User: The target is a CYTH domain-containing protein from Bacillaceae: MHQEIEIELKNLLTAAEFATVRAAFGLDDGAFFRQENYYFDTSSFALKEQAAALRIRAKEGRFTLTLKQTRADGSLLETHESITPSEAEALLAGAPLRGTIAVLLSEMGVNPQEVRYFGSLVTDRAEWPHEGGTLCLDHNRYLQREDYELEYEVDHVEAGEKRFLRLLGALGIPRRPAPNKIARFYARKKEMEERR

The starting binder is a nanobody, numbered sequentially along its chain: QVQLQESGGGLVQAGGSLRLSCAASGTIVSVTDMGWYRQAPGKQREWVAGIYGSGRLEYADFVKGRFTISRDNAKNTVFLQMNSLKPEDTAVYYCNRGFQPRGRNRNPWGKGTQVTVSS

A model of the two together, with the target as the first chain:
């Protein structure tokens, strides 16, 4: 089990802007790796209601269970647990959460027995250092939708925002703050249910 | 595809100067963090200097004001001006995209340019 604090800035991109960033940094197909995100919550979306998220991320045969909790200052506390492929399959099939993350959920007032897989999102991601932080260029696919984003992981919000704006301006990309991936996933799921 | 071509190396006497060039294609130097590295025989590759996309500069401690990194955005080229050269500066010099002064660079390396400083 491993915990870390993250400060992330996010910008939605059009497909053309994604291509612009890709060209500016010379990101060929080999710069991208695929990761699959499997999202978990209760049927009442208790984690979403607390600005939290639980996921399994599959990347290159490795599976990581992650609880993200939003702190009062807006930063993210991420709790990570490596799990085996068999453990991941069991959780996706409805096995109850166990261990440290189950304890953390209980401490939040969320019953771990009620938490279930509810959907997945595939990301093709390139990441590289930039101005002392890390840029991530993401192409996301979920629920018959795709979107694109640029994320910037930084140590300091104000300095990071200035650096991010400078880059976006140099590339002709307007600042478009975005909800996180799971929030966009949820909004799309609701939209599709309403069309039915 | 990104291509980086280092040039400008050679043999110089101690105390001399060289100017290295890194011509880039497939990436925009004016927004990309660019770095110079070197590798002496039998040693690990080490970071020498960097220029951030913003134009801010950073140098390894051993440079001690002897080297200057710069760029020409119109030519998409990064330079390393090396003055007061010492025999211990003898190495193959490489440029690359991205840098972390105390970390590893995972981008592919070019052939580099040999710098040899004689006593």
């Amino acid at each position: 089990m491993h915990q870390e604090i993250e400060i992330e800035l996010k910008n939605l991109l059009t497909a053309a802007e994604f291509a612009t960033v890709r060209a500016a940094f010379g990101l060929d197909d080999g710069a991208f790796f695929r990761q699959e995100n499997y999202y978990f919550d209760t049927s009442s979306f208790a984690l979403k209601e607390q600005a939290a998220a639980l996921r399994i991320r599959a990347k290159e045969g490795r599976f990581t269970l992650t609880l993200k909790q939003t702190r009062a200052d807006g930063s993210l506390l991420e709790t990570h647990e490596s799990i085996t492929p068999s453990e991941a399959e069991a959780l996706l099939a409805g096995a109850p959460l166990r261990g440290t993350i189950a304890v953390l959920l209980s401490e939040m007032g969320v019953n771990p027995q009620e938490v279930r897989y509810f959907g997945s999102l595939v990301t093709d991601r390139a990441e590289w250092p930039h101005e002392g932080g890390t840029l991530c260029l993401d192409h996301n696919r979920y629920l018959q939708r795709e979107d694109y984003e640029l994320e910037y992981e930084v140590d300091h919000v104000e300095a990071g925002e200035k650096r991010f704006l400078r880059l976006l301006g140099a590339l002709g990309i307007p600042r478009r703050p975005a909800p996180n991936k799971i929030a966009r996933f949820y909004a799309r799921k609701k939209e599709m249910e309403e069309r039915r | 595809q990104v291509q980086l071509q280092e040039s400008g190396g050679g043999l110089v006497q101690a105390g001399g100067s060289l100017r290295l060039s890194c011509a880039a294609s497939g990436t925009i130097v004016s927004v990309t963090d660019m770095g110079w590295y070197r590798q002496a025989p039998g040693k690990q590759r080490e970071w020498v200097a960097g220029i951030y996309g913003s134009g801010r500069l950073e140098y390894a401690d051993f440079v001690k004001g002897r080297f200057t990194i710069s760029r020409d955005n119109a030519k998409n080229t990064v330079f390393l001006q090396m003055n007061s050269l010492k025999p211990e500066d003898t190495a193959v010099y490489y440029c690359n995209r991205g840098f972390q002064p105390r970390g590893r660079n995972r981008n592919p390396w070019g052939k580099g340019t040999q710098v040899t400083v004689s006593s």

How does it sit?

Reply: CDR1 lies against the target's A24, F25 and G26, around a helix end, and also reaches its H130 and E131. CDR2 meets target E131 and R166, while CDR3's R97 hydrogen-bonds to the target's backbone. All structures and outcomes here are computed, so real binding may differ.

User: Binder G26 pairs backbones with target G26, S54 contacts target E131 and R166, and R97 bonds to target F25 and G26. True or false: G26Q, S54Y and R97F together would boost affinity.

Reply: False; predicted affinity drops sharply. No reliable pose emerges, and the three changes can't be separated.

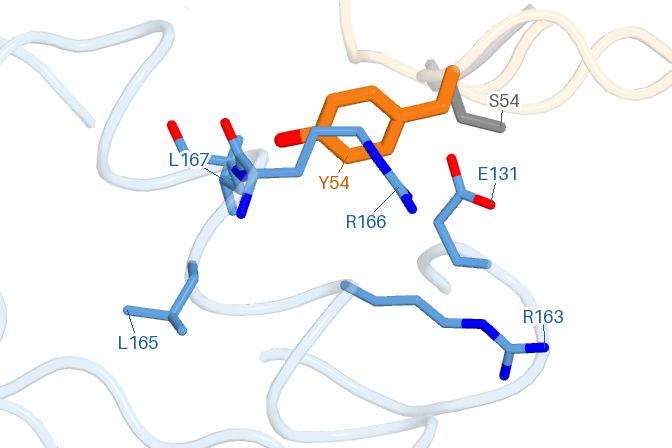
S54Y on the parent's pose near target E131 and R166, with the old side chain gray, the new orange and target residues blue. Each close-up shows one of several predicted models, with close polar atoms joined by dashes; the text counts only contacts that most of the models share.

User: V31 rests on target F25, Y52 on target E131, and F99 grazes target P129. Determine whether binding rises after V31P, Y52S and F99L.

Reply: No, predicted binding falls steeply, and the placement is uncertain. Proline may distort CDR1, or serine may sacrifice the aromatic ring's packing.

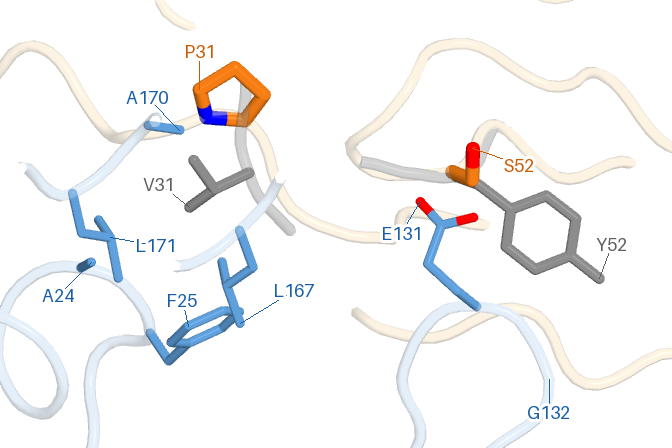
V31P and Y52S on the parent's pose, near target F25 and E131.

User: Will R97I alone, replacing the CDR3 arginine bonded to the backbone of target F25 and G26, let the binder engage more strongly?

Reply: No, less strongly in the prediction. I97 makes no lasting contact, probably because its short hydrocarbon side chain can neither reach nor hydrogen-bond to that backbone.

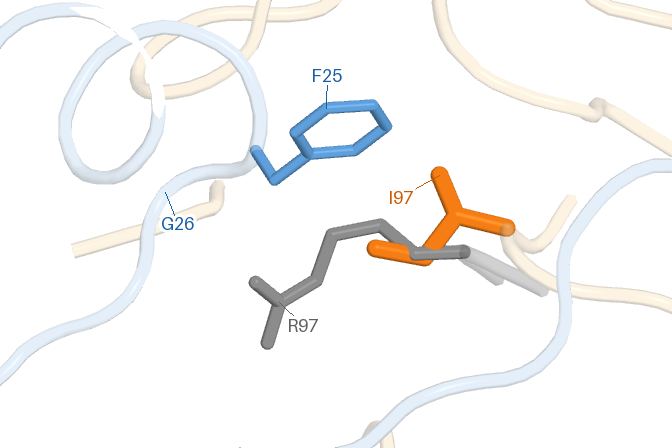
R97I beside target F25 and G26.

User: Binder G26 and I28 pair backbones with target G26 and A24, respectively, and S54 bonds to target E131. Does it bind better with G26K, I28L and S54G?

Reply: Yes, better by prediction, and this mutant becomes the parent. K26 only brushes the target, L28 keeps isoleucine's contacts, and G54 retains a backbone bond to target E131. Binder G53 loses its bond there, but D33 no longer crowds that glutamate's like charge. Reduced repulsion may help, though no single change can be credited.

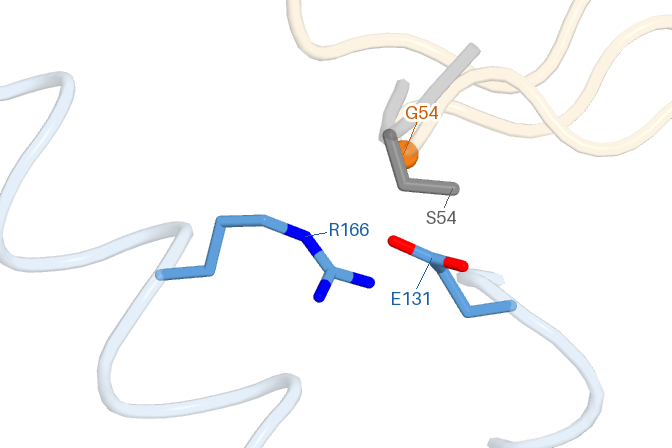
S54G beside target E131 and R166.

User: K26 brushes target A23 and G26, T32 and R97 contact target F25, and R102 has no stable partner. Is complex formation favoured or disfavoured by K26G, T32N, R97Y and R102G?

Reply: Favoured, the model says, so all four carry forward. The restored glycine regains its backbone bond with target G26. N32 packs against target F25, Y97 grazes it, and G102 stays free. Arginine is evidently dispensable at 97 in this combination, but the source of the gain is unresolved.

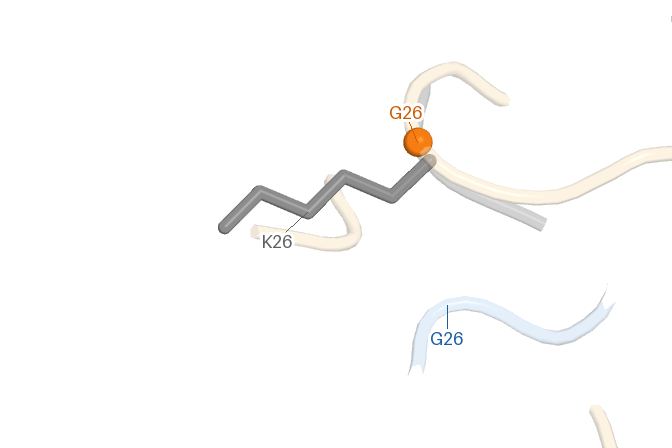
K26G beside target G26.

User: T27 bonds to target A24's backbone, N32 rests on target F25, and G98 grazes target P129. Would dropping the T27D, N32D, G98R mutant from the panel mean missing a better binder?

Reply: No, drop it; predicted binding declines greatly, with no dependable pose. Two acids may sit poorly against backbone carbonyls and a phenyl ring, or arginine may crowd CDR3.

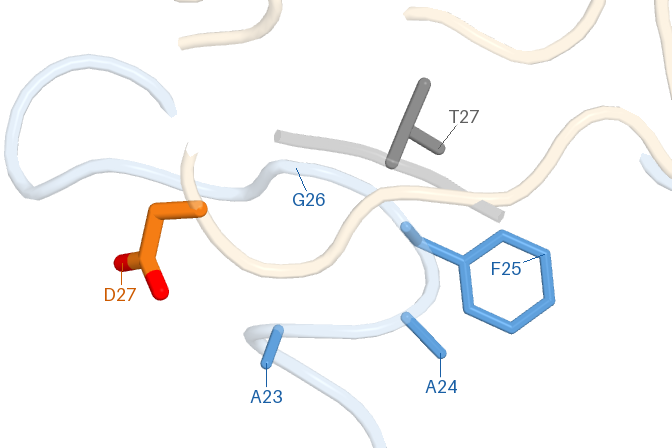
T27D on the parent's pose, beside target A23 through G26.

User: Q100, in CDR3, lies against target P129. True or false: Q100P would boost affinity.

Reply: True, predicted affinity goes up, making this the parent. P100 has no persistent contact itself, but N32 and Y97 gain bonds to the backbone of target A24 and F25, respectively, and R104 settles on target G30. Proline probably restrains CDR3 in a shape that positions other residues well.

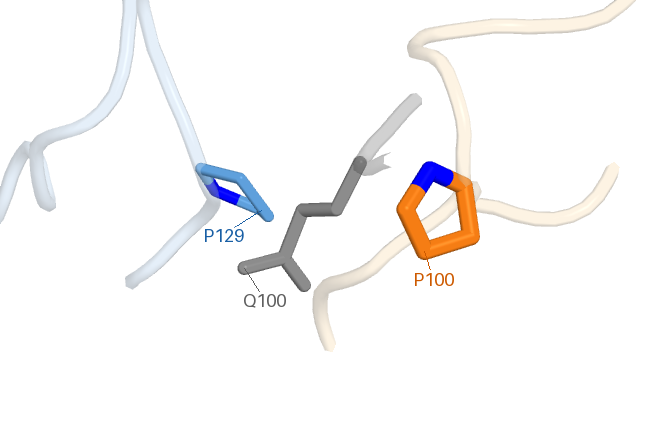
Q100P near target P129.

User: T27's side chain hydrogen-bonds to target A24's backbone. Determine whether binding rises after T27S.

Reply: No, computed binding falls a long way. S27 merely skims target A23 through G26, Y97 loses its bond, and R104 leaves target G30 and A31. Serine keeps the hydroxyl, so threonine's methyl may be what holds it in position.

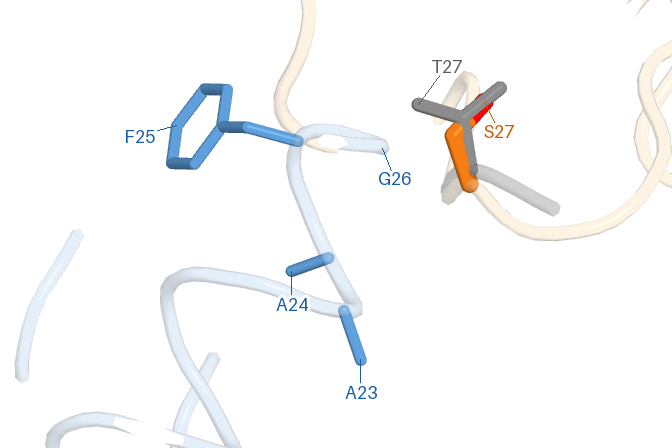
T27S beside target A23 through G26.

User: G102, in CDR3, lightly touches target W128 and P129. Will G102D let the binder engage more strongly?

Reply: No, much less strongly, by prediction. D102 finds no steady partner, while V31, N32 and Y97 lose contacts with target A24 or F25. Aspartate may reshape the loop, but its own contacts don't explain the loss.

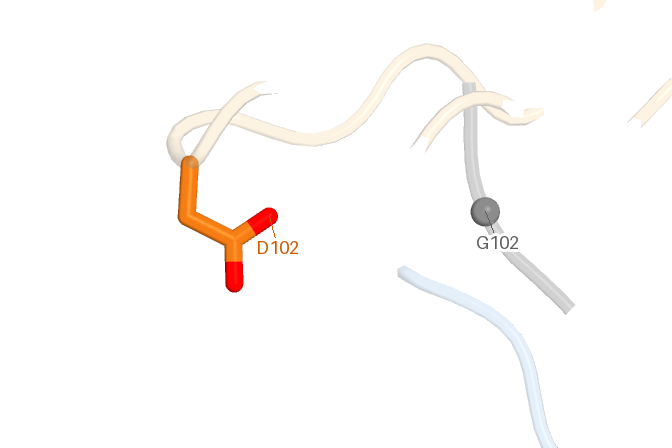
G102D with the parent overlaid on the new pose, and no target residue near enough to draw.

User: R104 lies across target G30, A31 and F33 and forms a salt bridge with target E60. Does it bind better with R104Q?

Reply: No, it is predicted to bind worse. Q104 holds no contact, and Y97 and N105 lose contacts too. Arginine's length and charge likely anchor CDR3 in a way that neutral glutamine cannot.

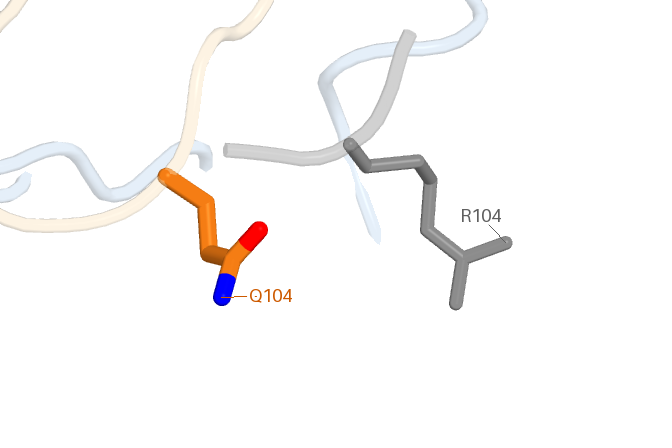
R104Q with the parent overlaid on the new pose, and no target residue near enough to draw.

User: N32 and Y97 bond to the target's backbone at A24 and F25; G53 brushes target E131 and G54 bonds to it. Is complex formation favoured or disfavoured by N32E, G53H, G54I and Y97V?

Reply: Strongly disfavoured in the model, which finds no convincing pose. Lost hydrogen bonds or added bulk in CDR2 could each contribute.

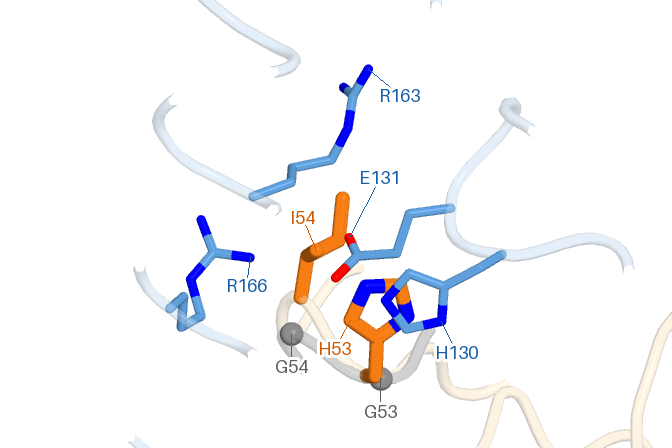
G53H and G54I on the parent's pose, near target H130, E131 and R166.

User: L28 sits on target A24, V31 on target A24, F25 and L167, and Y52 on target E131. I'm tempted to skip L28N, V31L and Y52K. Would I miss a better binder?

Reply: No, expected binding is far weaker and the pose uncertain. Leucine may fit valine's hydrophobic niche poorly, and lysine may not replace tyrosine's packing, but neither is isolated.

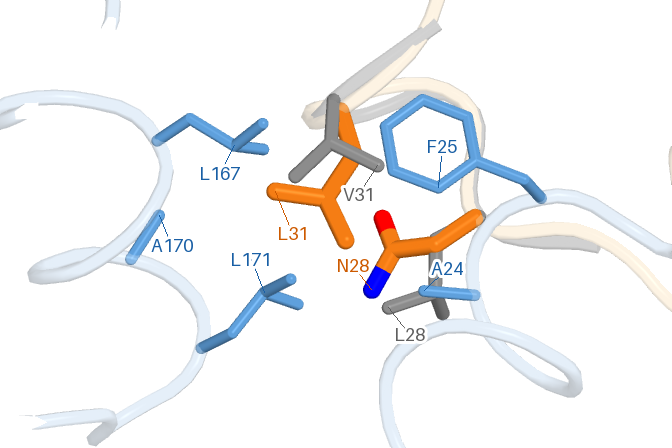
L28N and V31L on the parent's pose, near target A24, F25 and L167.

User: D33, in CDR1, packs against target H130 and bonds to target E131's backbone. True or false: D33G would boost affinity.

Reply: False; predicted affinity plunges, leaving no trustworthy pose. Glycine removes the side chain making those contacts and may loosen CDR1. Aspartate seems valuable even with a target glutamate nearby.

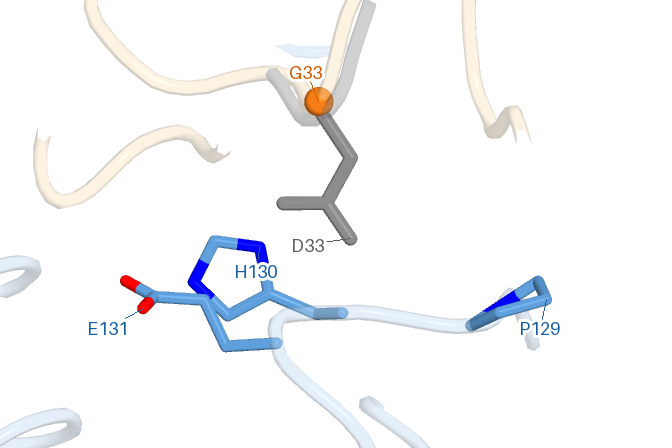
D33G on the parent's pose, beside target P129, H130 and E131.

User: N32 bonds to target A24's backbone and rests on target F25. Determine whether binding rises after N32M.

Reply: No, modelled binding falls sharply, without a credible pose. Methionine is longer and cannot donate that bond. Since threonine also docked, the site probably prefers something small and polar.

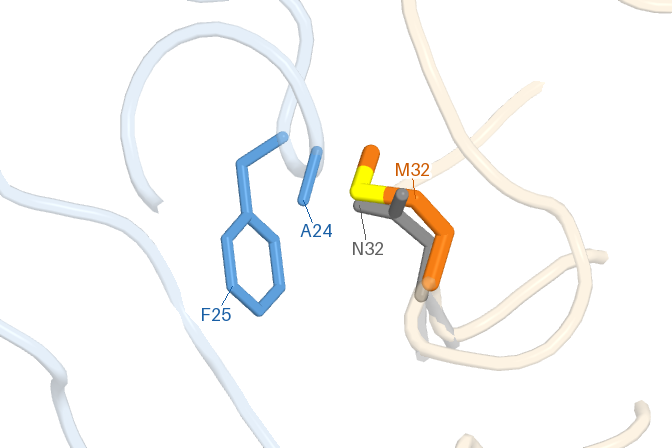
N32M on the parent's pose, beside target A24 and F25.

User: Binder G26 now brushes target A23 and G26, L28 holds target A24, G54 bonds to target E131, and G103 skims target E127 through P129. Will G26P, L28R, G54Q and G103L strengthen engagement?

Reply: No, predicted engagement is much weaker. R28 adds a bond to target A170, Q54 bonds to target R163 and R166, and L103 meets target P129, while P26 only grazes target A23. However, T27 and Y97 lose their bonds, R104 leaves target G30, and D33 again nears target E131's charge. The new contacts apparently cannot offset a disturbed core.

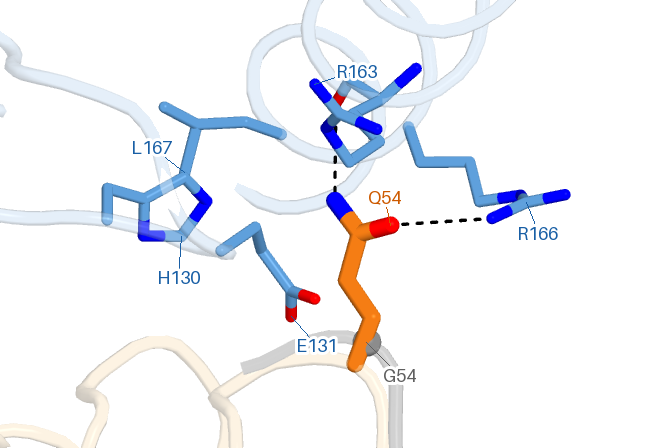
G54Q among target E131, R163 and R166.

User: L28 packs against target A24 and pairs backbones with it. Does it bind better with L28Q alone?

Reply: No, about the same in the prediction, so the parent stays. Q28 keeps both interactions, suggesting that the backbone matters more here than side-chain hydrophobicity.

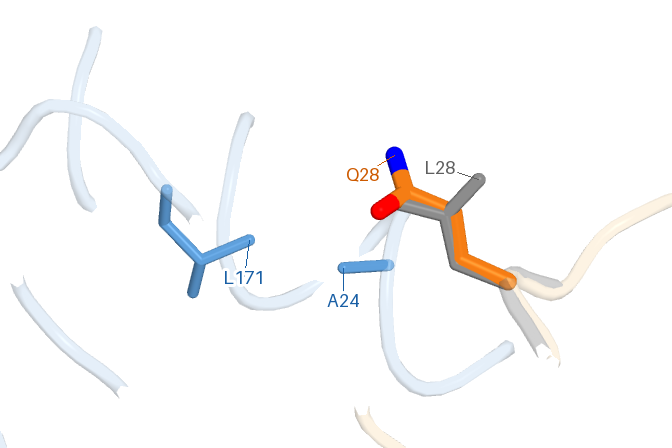
L28Q near target A24 and L171.

User: V31 contacts target A24, F25 and L167, Y52 meets target E131, and R104 bridges to target E60. Is complex formation favoured or disfavoured by V31I, Y52F and R104L?

Reply: Heavily disfavoured, as computed. I31 and F52 keep their contacts, but L104 just grazes target P129, and Y97 and N105 lose contacts. That echoes R104Q and points to the missing arginine, though the other changes may add to the loss.

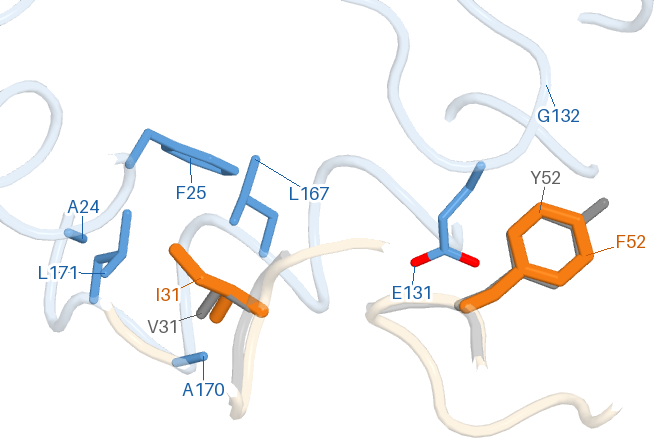
V31I and Y52F near target F25, E131 and L167.

User: Which design is best overall?

Reply: The parent established by Q100P, which also carries I28L, T32N, S54G, R97Y and R102G. It has a confidently modelled interface and is predicted to bind far better than the start.

Its sequence is: QVQLQESGGGLVQAGGSLRLSCAASGTLVSVNDMGWYRQAPGKQREWVAGIYGGGRLEYADFVKGRFTISRDNAKNTVFLQMNSLKPEDTAVYYCNYGFPPGGRNRNPWGKGTQVTVSS

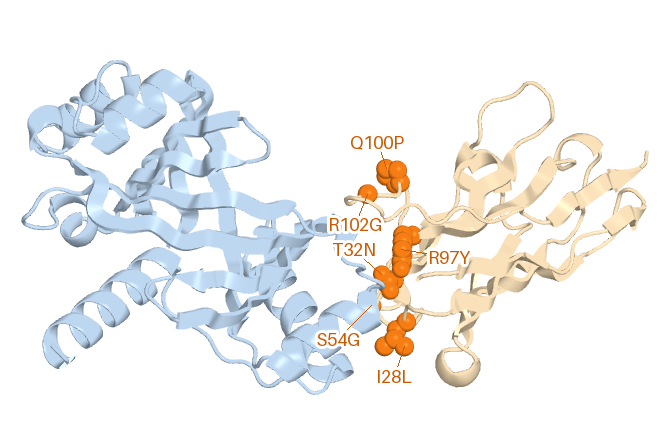
The final complex, with the target pale blue, the binder pale orange and side chains differing from the start as orange spheres.

User: What does this target want from a binder?

Reply: The predictions favor hydrogen bonds to the target's backbone at A24 and F25, supplied by binder T27, N32, Y97 and R106 and the backbone of residue 28, whose side chain has some latitude. Binder V31 provides compact hydrophobic packing against target A24, F25 and L167. Around target H130 and E131, the favored arrangement uses D33's carboxylate, Y52's ring and G54's backbone, although only D33 is changed alone.

In CDR3, the predictions favor proline at 100, apparently for shape, and a long, positive side chain at 104 to reach target E60. They argue against trimming T27 or D33, a long hydrophobic residue at 32, isoleucine at 97, aspartate at 102, neutralizing R104, and gaining peripheral contacts at the expense of the central backbone bonds.